The surface that this nanobody covered on its target, a DUF930 domain-containing protein, was built mostly from helices, with strands and loops completing the site. It was chemically mixed, with nonpolar side chains sitting among acidic, basic and aromatic ones. Every structure and binding outcome described here was predicted by computer, and none was measured in an experiment.

Target sequence: MRKFLPAALSAFFLALQAFTPAFAIDANVMRQLNVLAPEERLEQRCDIEAMERIATEQKGMKPDKVIAYTFGDPEVGKNSIKASGAVFRSAGEWYKLKYKCQLKSDSLSIQSFDYRVGDKIPEEQWKKLYLYD

Starting nanobody sequence: EVQLVESGGGLVQPGGSLRLSCAASGFTLGSPRRIGWVRRAPGKGEELVARIDTYSGSTYYADSVKGRFTISADISKNTAYLQMNSLRVEDTAVYYCARPDFFTTSFGFFDIWGQGTLVTVSS

Residues are numbered sequentially along each chain, not by an antibody scheme. Each mutant was made from the baseline, meaning the best design up to that point, and compared with it.

F107G, in the nanobody's CDR3 loop, increased predicted affinity and became the baseline. The phenylalanine had made no consistent contact with the target, and the glycine only grazed target Q32, but the nanobody settled into a different position. Its D101 traded a salt bridge with target K65 for a hydrogen bond to Y69, its F102 moved from target Q44 to K65, and its F103 came to rest on target I48. Removing the ring, or freeing the backbone, may have let the rest of the loop fit better.

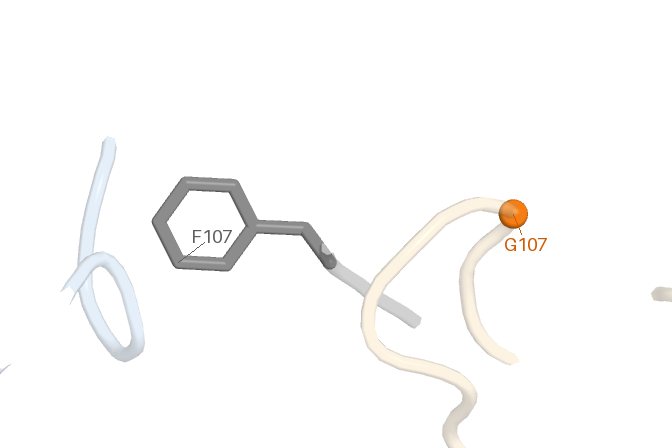
F107G with the old binder laid onto the new pose, the old side chain gray and the new one orange; target residues are blue in close-ups, though none is near enough to be drawn here. Dashes in these pictures mark polar contacts in a single prediction; the description keeps to bonds found in a majority of the models.

Combining R33Y in CDR1 with D101T in CDR3 made predicted binding far weaker, and the pair was dropped. Binder R33 had leaned on target Y69 and formed a salt bridge with D73. Binder D101, though close to the like-charged target E43, had hydrogen-bonded to Y69 and made a backbone hydrogen bond to Q44. The mutant could not be placed reliably on the target, and neither substitution could be blamed separately.

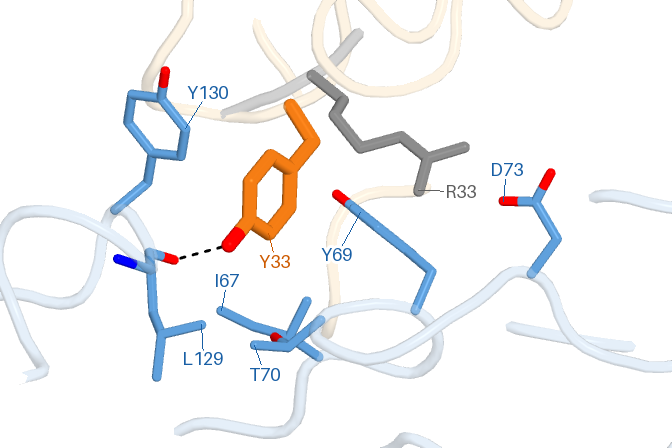
R33Y, shown with target I67, Y69, T70, D73, L129 and Y130.

The CDR1 pair R33N and R34Q was computed to be strongly unfavorable, so the baseline stood. Both arginines had been paired with target acids, R33 with D73 and R34 with E40 and E43. Neutral amides can hydrogen-bond but cannot form salt bridges, which may be why no dependable binding arrangement emerged.

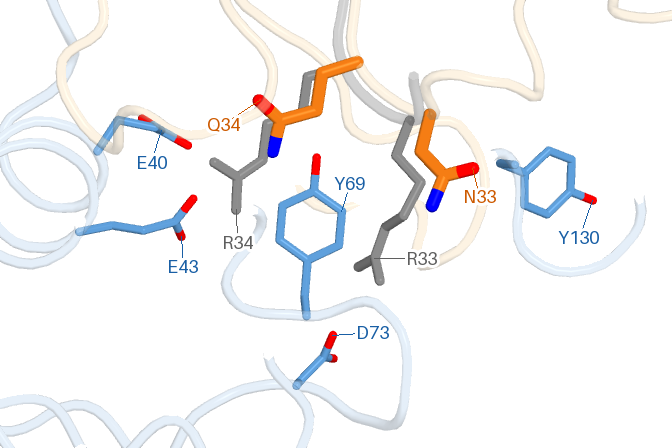
R33N and R34Q laid onto the earlier design's pose, with target E40, E43, Y69, D73 and Y130.

With P100I in CDR3, predicted binding was stronger, and the substitution was carried forward. Proline and isoleucine each only brushed target L36, so direct contact explained little. The changes came next door, where binder D101 regained its salt bridge with target K65 at the cost of its hydrogen bond to Y69, and binder F102 settled against target Y69. Releasing proline's constraint on the backbone plausibly allowed that adjustment.

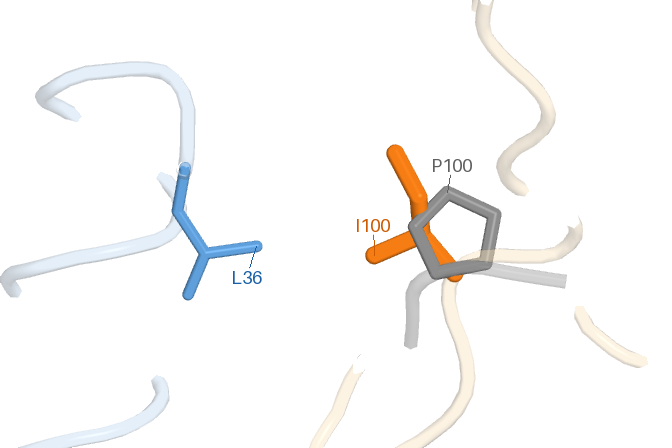
P100I beside target L36.

R33T left predicted affinity about where it was and was not kept. The threonine gave up the arginine's contacts with target Y69 and D73, while binder P32, Y55 and F110 picked up contacts with target Y130, Y69 and Q32, respectively. Either these compensated or the arginine had contributed little. This hinted that the earlier double mutants suffered more from their changes at binder positions 101 and 34, although they had put different residues at 33.

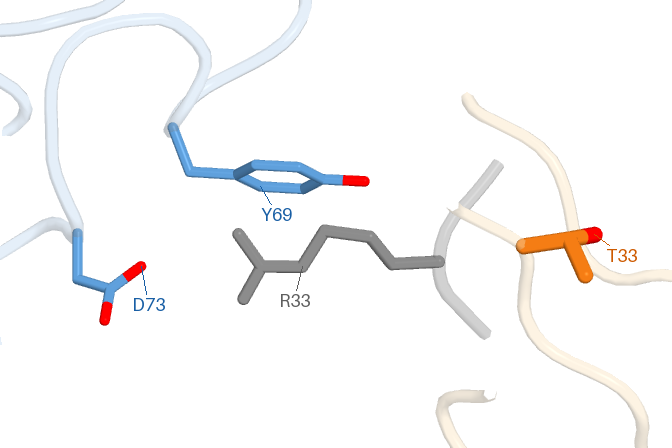
R33T with target Y69 and D73.

T105Y, in CDR3, was computed to be roughly neutral, and the threonine stayed. It had lightly touched target P63 and D64, whereas the longer tyrosine reached target E52 with a hydrogen bond. Such a bond replaces ones that both partners could make with water, so its net value may have been small.

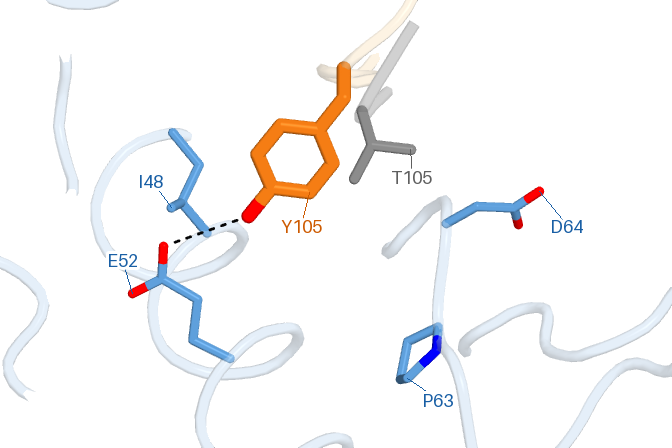
T105Y among target I48, E52, P63 and D64.

R34N decreased predicted affinity and was set aside. This CDR1 arginine had lain against target E40 and formed salt bridges with E40 and E43, while the asparagine managed only a hydrogen bond to E40. As a lone substitution, it suggested that this acidic stretch of helix was better served by a long, positive side chain than by a short, neutral one.

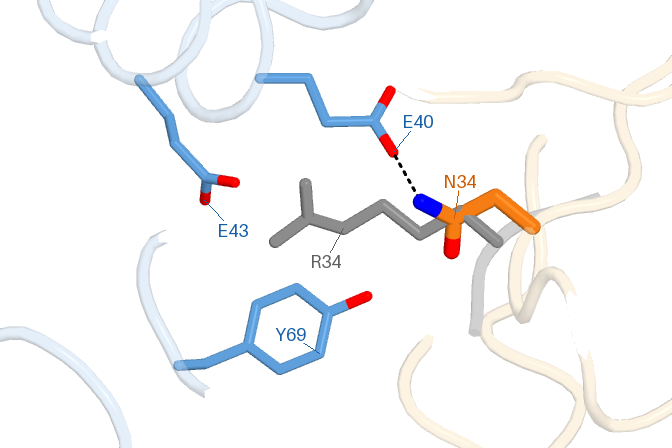
R34N with target E40, E43 and Y69.

S31G in CDR1 and F102N in CDR3 were together computed to be favorable, and both entered the baseline. The serine had rested on target Y130, which the glycine hardly reached. At binder position 102, a ring lying against target V66, I67 and Y69 gave way to an amide that fitted against K65 and I67 and hydrogen-bonded to Y69.

CDR1 also rearranged its contacts: P32 met target Y130 and R34 met target Y69, while R33 let go of target Y69 and D73. A small polar residue may have suited the partly charged surroundings of position 102, but the gain could not be assigned to either substitution alone.

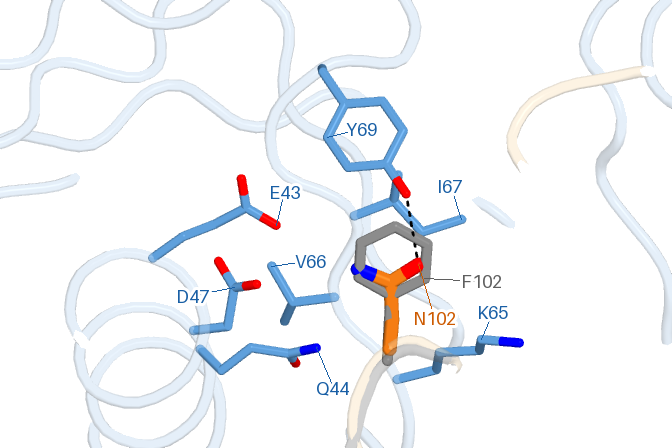
F102N surrounded by target E43, Q44, D47, K65, V66, I67 and Y69.

Y55I, in CDR2, made no appreciable difference to predicted binding and was not adopted. Neither side chain held a lasting contact with the target. Binder R33 replaced R34 against target Y69, and binder P32 slipped off target Y130, apparently with little net effect.

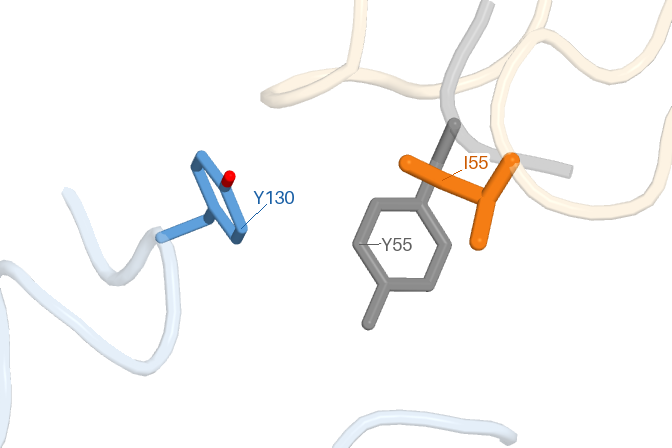
Y55I and target Y130.

When R51H in CDR2 was paired with F109H in CDR3, predicted affinity decreased sharply, and both were discarded. Binder position 51 lost its salt bridge with target E40. Binder F109 had spread across target V29, Q32, L33, L36, Q44 and I48, with a backbone hydrogen bond to Q32, but the histidine kept only L36. The nanobody also shifted, pulling its Y60 off target P38 and its D101 off target Q44, and new contacts elsewhere evidently did not make up the loss. A polar ring may have been a poor match for that largely nonpolar patch, though this mutant did not separate the two substitutions.

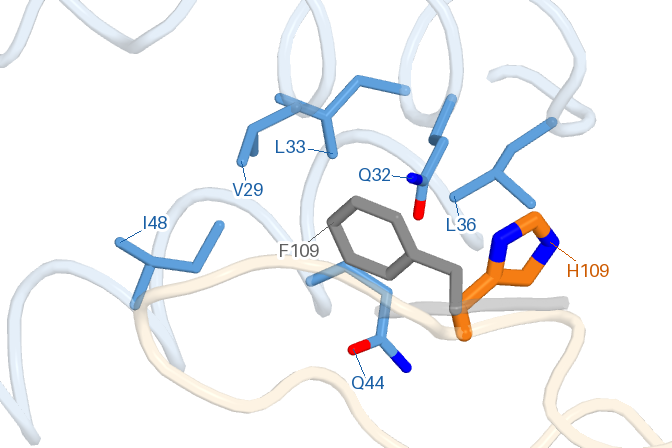
F109H with target V29, Q32, L33, L36, Q44 and I48.

The CDR3 substitutions N102D and F103M left predicted affinity essentially unchanged, so the baseline remained. The aspartate preserved the contact with target I67 and the hydrogen bond to Y69, but brought a negative charge near target E43 and D47. The methionine covered target V29, I48 and M51, as the phenylalanine had, and kept the backbone hydrogen bond to Q44. A flexible nonpolar chain seemed able to stand in for the ring, although opposing effects could have cancelled.

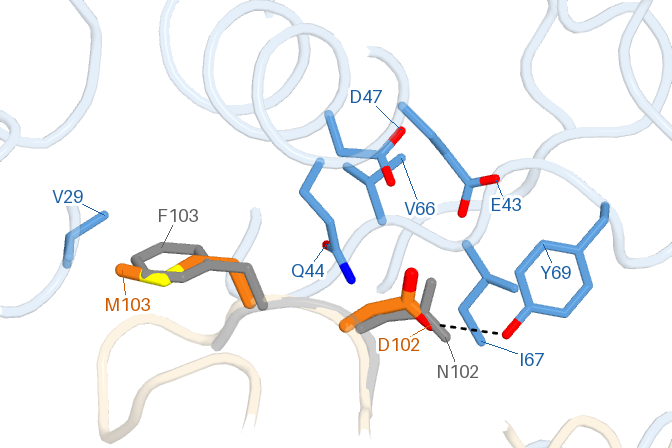
N102D and F103M with target V29, E43, Q44, D47, V66, I67 and Y69.

R51E, a charge reversal in CDR2, was computed to be about neutral and was not retained. A salt bridge with target E40 became a close approach of like charges, and binder R34 lost its bridge to target E43 and its packing against E40 and Y69. Meanwhile, binder T105 moved against target D64 and formed a hydrogen bond between their backbones. These contacts did not readily explain the even outcome. Still, the tolerance at position 51 pointed toward F109H as the likelier problem in the histidine pair.

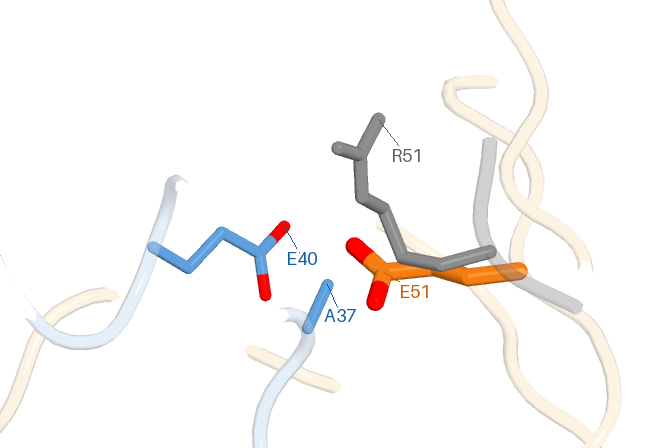
R51E near target A37 and E40.

For R34K with N102Y, predicted binding was weaker, and neither was carried forward. The CDR1 lysine kept the salt bridge with target E40 but lost the arginine's contacts with E43 and Y69. The CDR3 tyrosine lay against target K65, I67 and Y69 and hydrogen-bonded to E43 and Y69. Lysine may have been an incomplete replacement for arginine's broad charged group, or the tyrosine's bulk may have carried a cost that its contacts did not reveal.

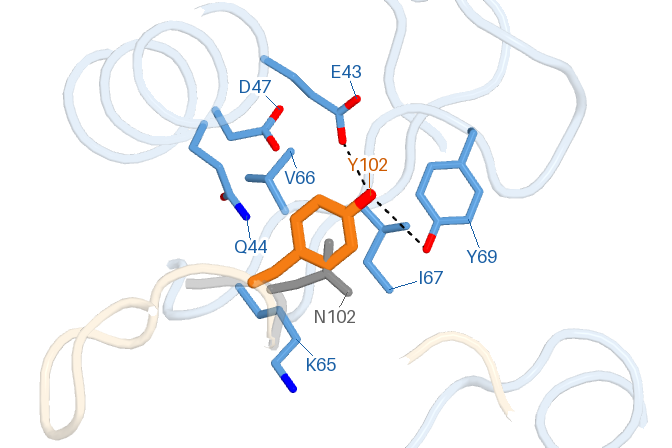
N102Y with the old binder laid onto the new pose, alongside target E43, Q44, D47, K65, V66, I67 and Y69.

F109L increased predicted affinity and joined the baseline. The leucine no longer reached target V29 or I48, but it stayed against Q32, L33, L36 and Q44 and kept the backbone hydrogen bond to Q32. Elsewhere in CDR3, I100 closed onto target L36, and T105 lay against target D64 with a hydrogen bond between backbones, while R34 in CDR1 left target Y69. A smaller side chain that, unlike histidine, remained nonpolar may have let the loop sit more snugly.

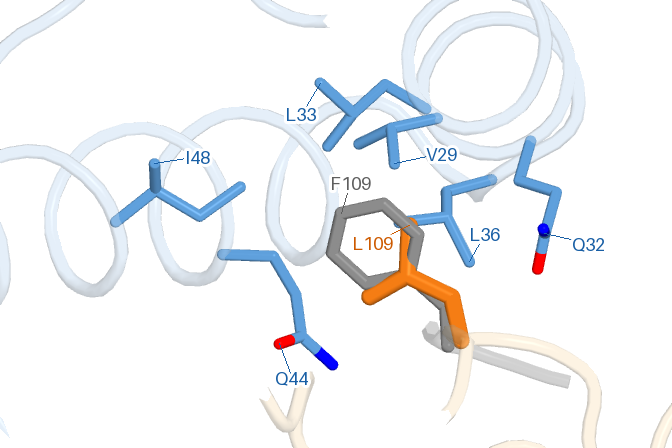
F109L with target V29, Q32, L33, L36, Q44 and I48.

N102P with F103Y gave much the same predicted binding as the baseline, which was left in place. The proline stayed against target K65 and I67 but lacked the hydrogen bond to Y69. The tyrosine reproduced the phenylalanine's contacts with target V29, I48, M51 and Q44. In this pairing, at least, the bond to Y69 appeared dispensable.

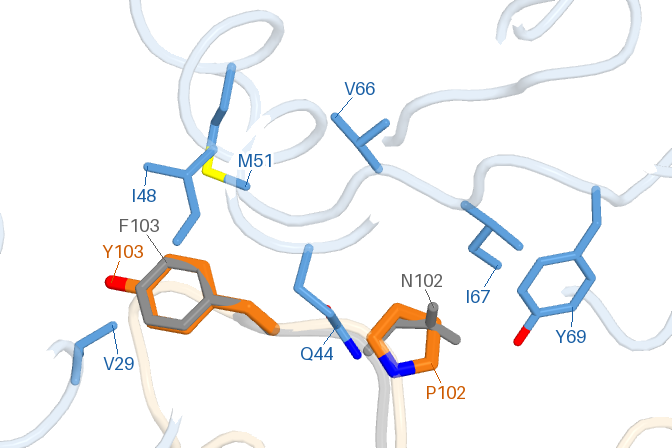
N102P and F103Y with target V29, Q44, I48, M51, V66, I67 and Y69.

R34E produced a large decrease in predicted affinity and was rejected. Where the CDR1 arginine had bridged to target E40 and E43, a glutamate would have faced charges of its own sign. The mutant yielded no trustworthy bound structure, consistent with repulsion at that spot.

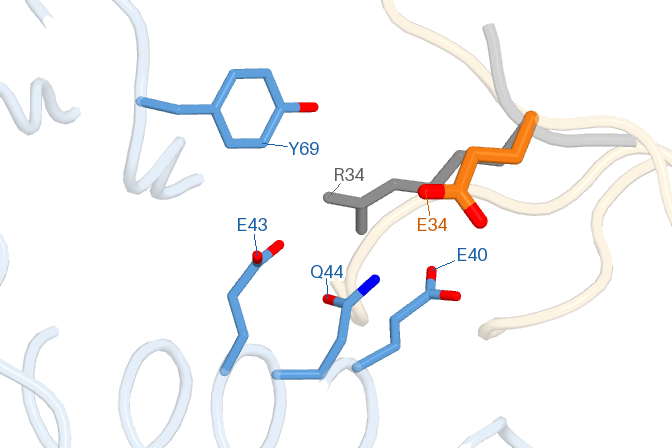
R34E laid onto the earlier design's pose, with target E40, E43, Q44 and Y69.

The best design of the series carried S31G, P100I, F102N, F107G and F109L. Its predicted binding was far stronger than that of the starting nanobody, and its interface was modelled with confidence.

Final nanobody sequence: EVQLVESGGGLVQPGGSLRLSCAASGFTLGGPRRIGWVRRAPGKGEELVARIDTYSGSTYYADSVKGRFTISADISKNTAYLQMNSLRVEDTAVYYCARIDNFTTSGGLFDIWGQGTLVTVSS

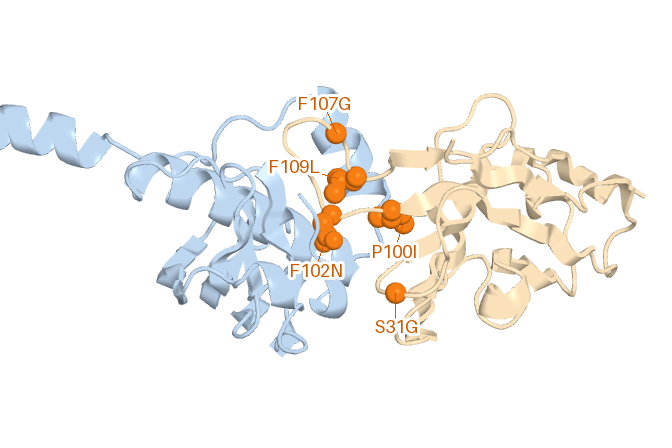
The whole final complex, with the target pale blue, the binder pale orange and the side chains that differ from the start as orange spheres.

Taken together, the predictions favored a binder with arginine at position 34, facing target E40 and E43, and a largely nonpolar CDR3 face against the helices. Leucine was preferred to phenylalanine at binder position 109, where it joined I100, F110 and framework L48 around target L36. Binder position 103 covered target V29, I48 and M51 with a large hydrophobic side chain, and methionine or tyrosine served comparably in double mutants. Along the target's strand, binder D101 paired with target K65 and binder T105 bonded to the backbone of target D64, while the better designs had a compact residue at 102. Glycine at 107 and isoleucine at 100 seemed to help mainly by letting their neighbors settle.

Binder positions 33, 51, 55 and 105 each tolerated the single substitution tried, even where a salt bridge was lost. The predictions argued against replacing R34, especially with an acid, and against phenylalanine at 107 or proline at 100. On the less certain evidence of double mutants, they also favored keeping D101 and avoiding a polar side chain at 109.